Editing a minibinder against Escherichia coli CobU

The target is the bifunctional adenosylcobalamin biosynthesis protein CobU from Escherichia coli.

Target sequence: MMILVTGGARSGKSRHAEALIGDSSQVLYIATSQILDDEMAARIEHHRQGRPEHWRTVERWQHLDELIHADINPNEVVLLECVTTMVTNLLFDYGGDKDPDEWDYQAMEQAINAEIQSLIAACQRCPAKVVLVTNEVGMGIVPESRLARHFRDIAGRVNQQLAAAANEVWLVVSGIGVKIK

Starting binder sequence: SNLSDEEMDALIEEIKKILRANIPILKEELKRAEEAGDEEGARRVARRLNKYPQVLLMAQFGIDEDNVVLQARYLARQ

Predicted starting complex, target first:
């Protein structure tokens, strides 16, 4: 069962996703944030954000089929937080050392879509419930930079792919979750 | 996060300002390293130039704000 939880900045989407899981569930928490060095690893936000310590945590944003696989205990829940950070990491990994003004965004989106389709296929094979947290990034002022506009559009299309594949989609606004699928 | 919404807003705006100011400086450093044939220096600057726009992008969209703060602090120490 695949559930997508979306919302804007400070919407309460993370709290809503945790409420869907409940306190007694065994959780595989997939953090898509990038670790820059050992000092940052020691300060990693999952401990400072008060996440339950009995959750097992893995930090990764690609090859997620290695974590979300058919042999996961069906009594576990997988929580991925978040898709938007995953997209930023993939975008900058594929862009490499080139100036973002020089990036081939169409080719990069194709590569990102391949990772998203692999994630969807993994979620469909997984016997555990999978909760994916993402952001609504298209509701604000139109960004001026080429990078920001391409990211907004790519992230929006990624969210559409995930929402189409998900069994349930929750929109969180002002701390209130609304099931829209 | 232990910061109030107002405190986080102020911090995020300061982070954006610092990142925006440093990106053109890093672009010029990269150009000079490339013109000098300093491949190792160019790679070092390119890695920094890769991270500054990424953290700025996340800050602009309000994505993972606590992590944005941590990454910005890491970059400032480099």
């Amino acid at each position: 069962m695949m559930i997508l939880v979306t919302g804007g900045a400070r919407s309460g989407k993370s709290r809503h996703a945790e409420a869907l899981i409940g306190d007694s569930s065994q959780v595989l928490y997939i953090a898509t944030s990038q670790i820059l060095d050992d000092e940052m690893a020691a300060r990693i936000e999952h401990h400072r954000q008060g996440r339950p310590e009995h959750w097992r945590t893995v930090e990764r944003w690609q090859h997620l089929d290695e974590l979300i696989h058919a042999d996961i205990n069906p009594n576990e829940v997988v929580l991925l937080e978040c898709v938007t950070t995953m997209v930023t990491n993939l975008l900058f990994d594929y862009g490499g050392d080139k100036d973002p003004d020089e990036w081939d965004y169409q080719a990069m989106e194709q590569a990102i879509n391949a990772e998203i389709q692999s994630l969807i296929a993994a979620c469909q094979r997984c016997p555990a419930k999978v909760v994916l947290v993402t952001n609504e990034v298209g509701m604000g002022i139109v960004p001026e930079s080429r990078l920001a506009r391409h990211f907004r559009d790519i992230a929006g299309r990624v969210n559409q792919q995930l929402a189409a594949a998900a069994n349930e989609v929750w929109l969180v606004v002002s701390g209130i979750g609304v099931k829209i699928k | 996060s232990n910061l109030s919404d107002e405190e986080m807003d102020a911090l995020i705006e300061e982070i954006k300002k610092i990142l925006r100011a440093n990106i053109p400086i890093l672009k010029e450093e990269l150009k000079r390293a490339e013109e000098a044939g300093d491949e190792e220096g160019a790679r070092r600057v390119a890695r920094r130039l890769n991270k500054y726009p990424q953290v700025l992008l996340m800050a602009q969209f309000g994505i993972d704000e606590d992590n944005v703060v941590l990454q910005a602090r890491y970059l400032a120490r480099q």

All structures and effects here are computed, not measured, with each outcome drawn from a comparison of predicted interfaces.

The first candidate makes the binder edits I18D, N50Q, K51R and Q71I, which together are predicted to be harmless. Q50 keeps an amide and its hydrogen bonds to the backbone of target F92 and G96, while R51 still bonds to target Q34 and also touches L36. I71 keeps target M40 but loses L36, and position 18 has no steady contact. With no advantage predicted, the starting binder remains the parent sequence, on which new edits are made.

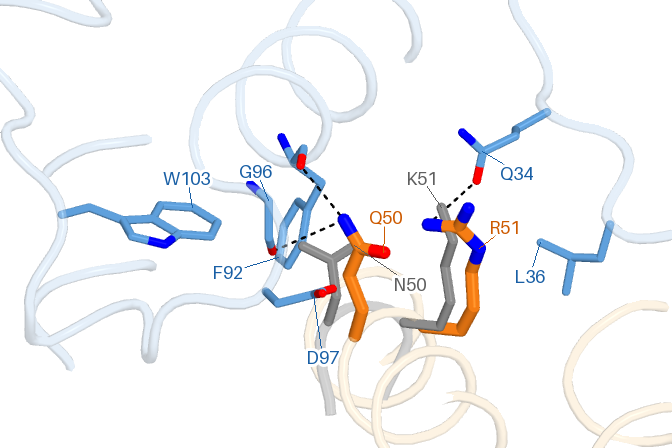
N50Q and K51R near target Q34, L36, F92 and G96, with old side chains gray, new ones orange and target residues blue. Dashes in these pictures mark polar contacts in a single prediction; the text goes by what most predictions agree on, which may be fewer bonds.

Combining N50R, L57S, M58L and L70Q gives a large predicted loss. The binder shifts its pose: L58 takes over the hydrophobic target patch of L147, A148 and F151 that L57 covered. R50 pairs with target D97, and Q70 bonds around target S33 and T85. Replacing a well-packed leucine with a small polar serine is a plausible cause, although that edit is not tested alone.

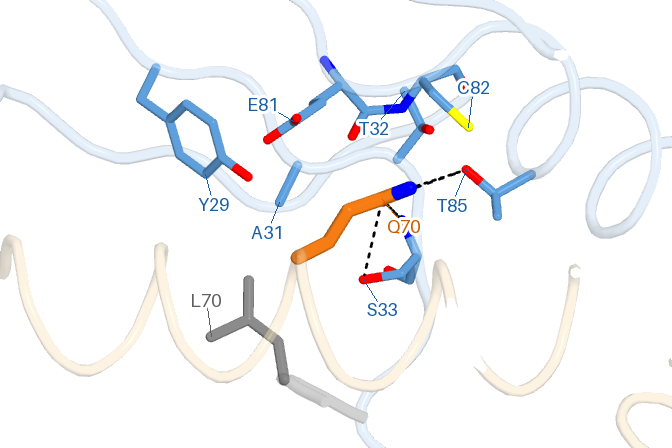
L70Q near target S33, E81, C82 and T85, with the old binder laid onto the new pose.

The edits G62M, Q71F and Y74V are predicted to impair binding severely. M62 rests against target A9, F71 adds target Q34 to its neighbors, and V74 still meets target L36 and D37. Elsewhere, binder D9 loses its salt bridge to target R10, and F61 loses target P143. These changes do not readily explain so large an effect.

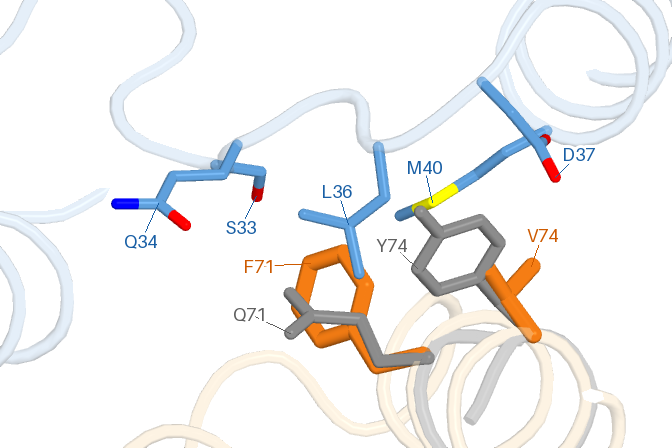
Q71F and Y74V beside target Q34, L36, D37 and M40.

The next candidate carries I18D, N50M, Q54K and N67H, and is predicted to improve binding. M50 trades backbone hydrogen bonds for packing against target F92, D97, P100 and W103, a largely nonpolar surface suited to methionine. K54 lies along target T88 and F92 and retains the hydrogen bond to N89. H67 settles against target S33, M40 and I44, where asparagine made little contact, while D18 has no steady partner. Fuller packing probably explains the gain, and all four edits enter the parent sequence.

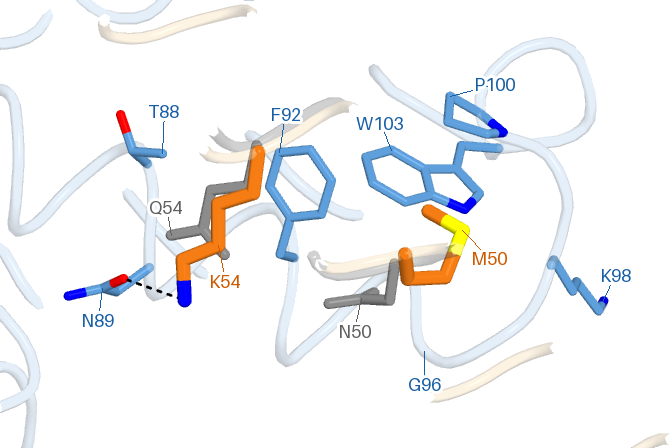
N50M and Q54K among target T88, N89, F92, P100 and W103.

With D5E, D9E and M50K, predicted binding is essentially unchanged. Both glutamates only graze target R10, to which the aspartates bonded, and K50 keeps only target F92. New salt bridges, from binder R20 to target E144 and binder K51 to target D37, may compensate. The edits are not kept.

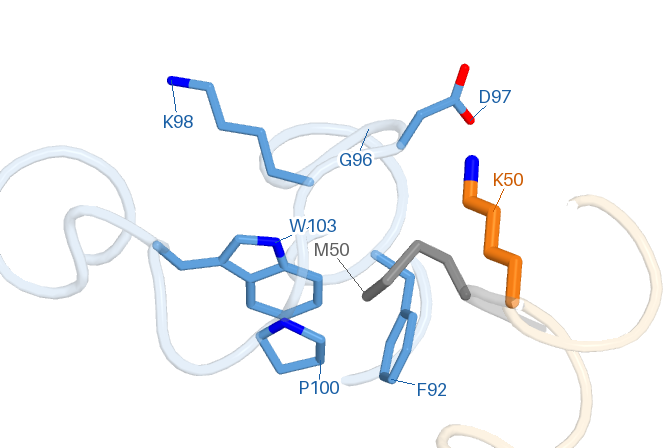
M50K near target F92, D97, P100 and W103.

The pair A46Y and R47Y is predicted to be harmful. Y46 adds hydrogen bonds to the backbone of target G96 and D97, but Y47 finds no steady partner, and binder M50 loses target F92 and P100. The bulky rings may disturb neighboring packing that is worth more than the added bonds.

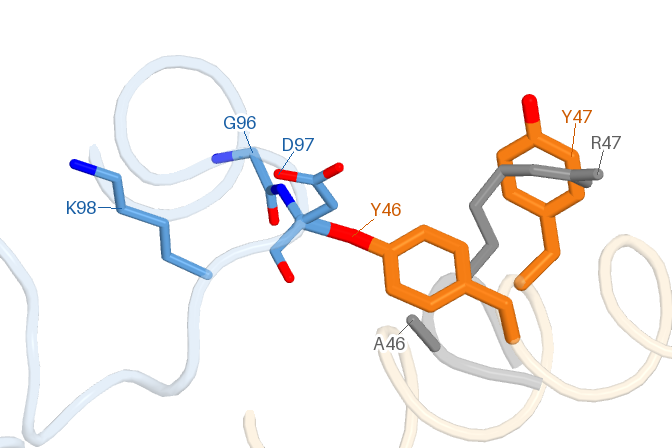
A46Y and R47Y beside target G96, D97 and K98.

Introducing K51L and P53Y yields a predicted gain. K51 has no steady contact in the parent sequence, whereas leucine meets target L36. Y53 keeps the contact that proline made with target F92 and extends to P100. Both edits put nonpolar surface against nonpolar target residues, a likely benefit, though their shares cannot be separated. Both are carried forward.

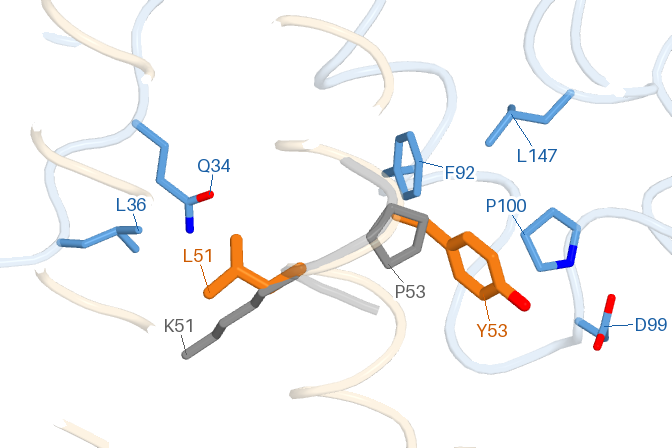
P53Y and K51L with target L36, F92 and P100.

A candidate with D5S, K54I, Q71M and Y74I is predicted to impair binding. I54 still lies against target T88 and F92, but its side chain cannot hydrogen bond to target Q34 and N89 as lysine does. S5 gives up a salt bridge to target R10, M71 only brushes target L36, and I74 leaves target L36 and D37. The lost polar bonds may contribute, along with the altered packing.

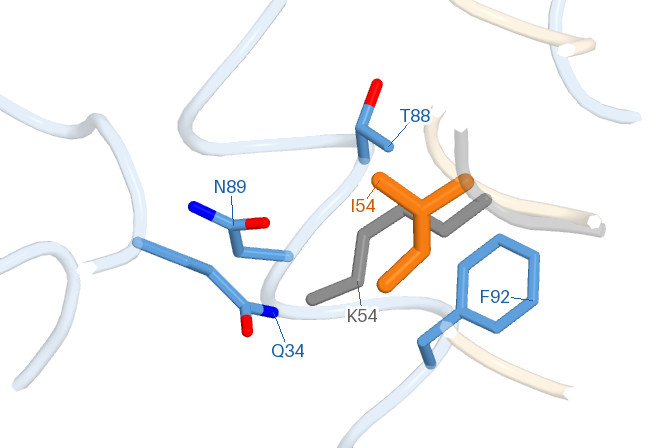
K54I beside target Q34, T88, N89 and F92.

Together, L11A and E40A are predicted to be harmless. Neither position has a steady target contact before or after, which fits the outcome, although binder L51 loses target L36 and binder R77 loses its salt bridge to target E39. The parent sequence stays as it is.

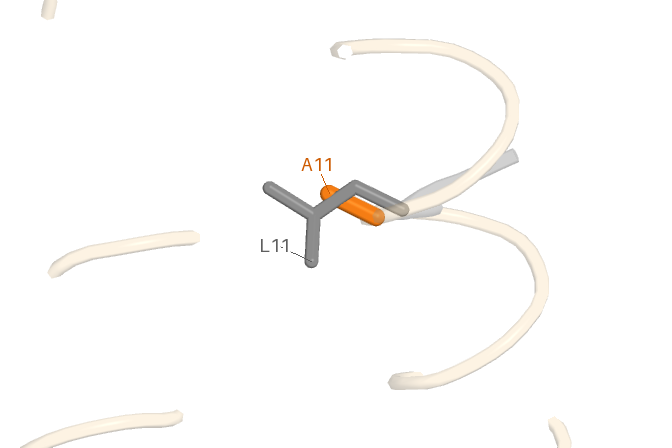
L11A, with no target residue close enough to be drawn.

The edits Q60L and Q71N bring neither a predicted gain nor a loss. Position 60 remains at the fringe of the interface. N71 gives up target M40 but hydrogen bonds to the backbone of target Q34 and L36, apparently an even exchange. Neither edit is retained.

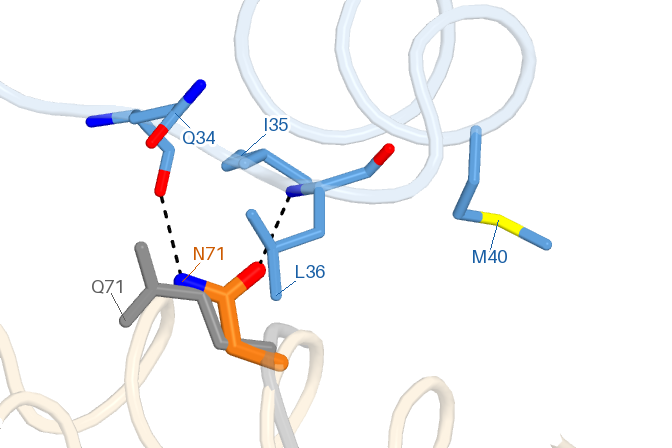
Q71N near target Q34, I35, L36 and M40.

The combination of L11A, E35D and Q71M is predicted to be slightly helpful. Positions 11 and 35 have no steady target contact, and M71 lies against target L36 and M40, as glutamine did. Methionine may suit these nonpolar neighbors, but it scarcely reached them in the earlier candidate containing Q71M, so any benefit seems to depend on context. Nearby, binder L70 gains target I44. All three edits join the parent sequence.

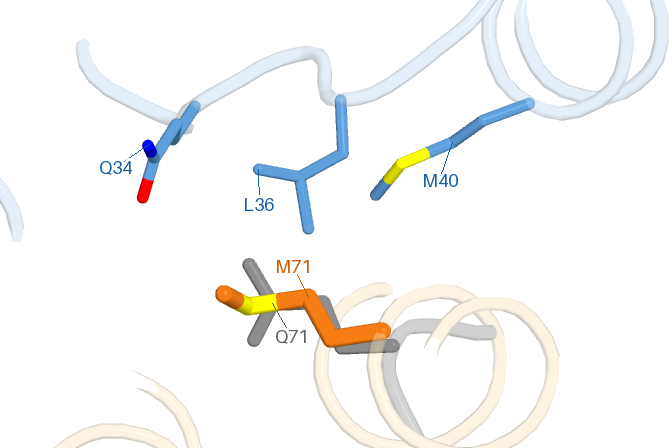
Q71M beside target Q34, L36 and M40.

Making E65K and Y74V is predicted to be harmless. K65 replaces a salt bridge to target R10 with a like charge, but binder D5 forms a bridge to that arginine, perhaps offsetting the repulsion. V74 maintains contact with target L36 and D37 and adds M40, which suggests that valine alone does not explain the earlier large loss involving Y74V. The parent sequence is unchanged.

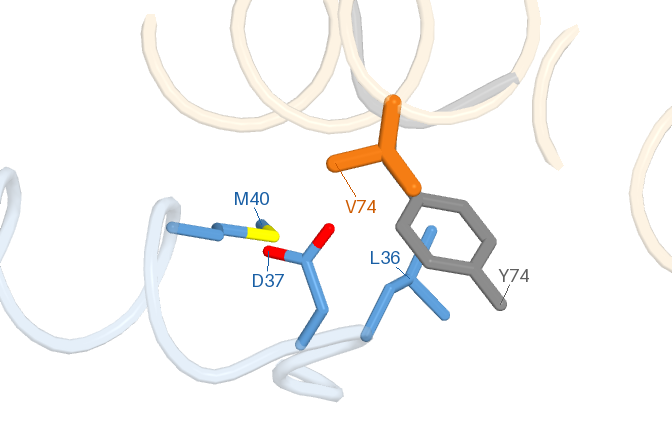
Y74V near target L36, D37 and M40.

For K54Q, H67N and M71L, the result is a predicted loss. Q54 still hydrogen bonds to target Q34 and N89 and adds a bond to T88, so hydrogen bonding at this position is evidently no guarantee. N67 lacks the histidine's packing against target S33 and M40 and its bond to the Q34 backbone, while L71 loses target L36. The looser fit at these two positions may be responsible.

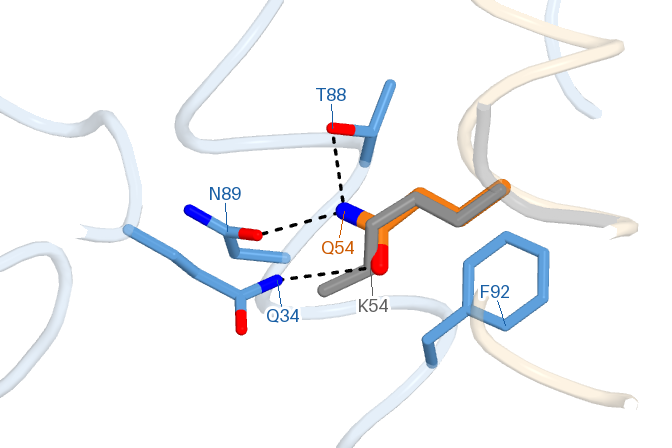
K54Q among target Q34, T88, N89 and F92.

A candidate bearing M50K, M58K and H67N is predicted to be harmful. K50 forms a salt bridge with target D97 but loses P100, and position 58 moves from target T88 to T85. N67 again makes only glancing contact. Because M50K appeared earlier in a harmless set, suspicion falls more on the charge at 58 or the missing histidine.

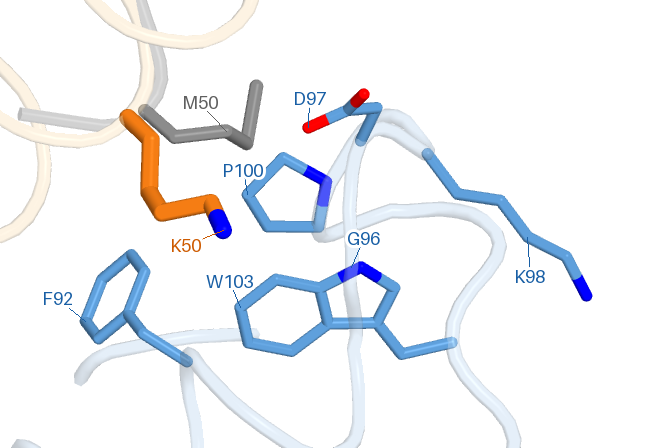
M50K beside target F92, G96, D97 and P100.

The best design overall is the parent sequence containing L11A, I18D, E35D, N50M, K51L, P53Y, Q54K, N67H and Q71M. It shows a large predicted gain over the start, and its interface is modelled with confidence.

Final binder sequence: SNLSDEEMDAAIEEIKKDLRANIPILKEELKRAEDAGDEEGARRVARRLMLYYKVLLMAQFGIDEDHVVLMARYLARQ

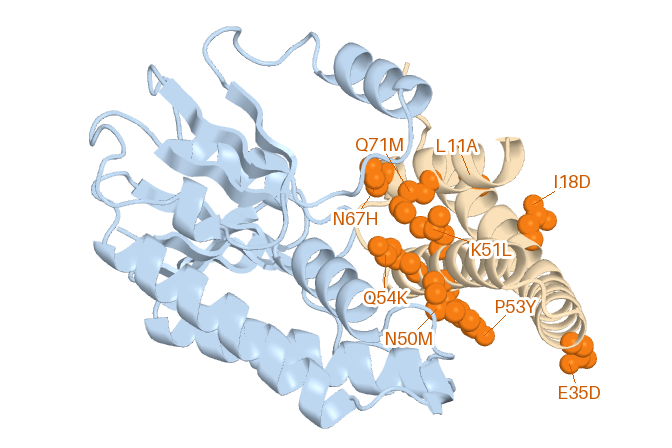
The whole final complex, with the target pale blue, the binder pale orange and side chains that differ from the start as orange spheres.

The predictions favor a hydrophobic center on the binder's second helix and the following loop. Binder L57, F61 and I63 gather around target F151, with L57 also covering target F92, L147 and A148. F61 and I63 are never edited, so their importance is inferred from contacts alone. Beside this center, the favored designs place nonpolar or aromatic side chains at 50, 51, 53 and 58, and at 54 a lysine that both packs and hydrogen bonds.

On the third helix, the predictions favor histidine at 67, against target S33 and M40. Position 71 tolerates several side chains, with at most a slight preference for methionine, and 74 can accept tyrosine or valine. Acidic binder residues complement target R10, although individual salt bridges appear replaceable. The changes to avoid, each seen only alongside other edits, are a small polar residue at 57, replacement of K54, M58 or H67, tyrosines at 46 and 47, and added bulk at 62 together with an aromatic ring at 71.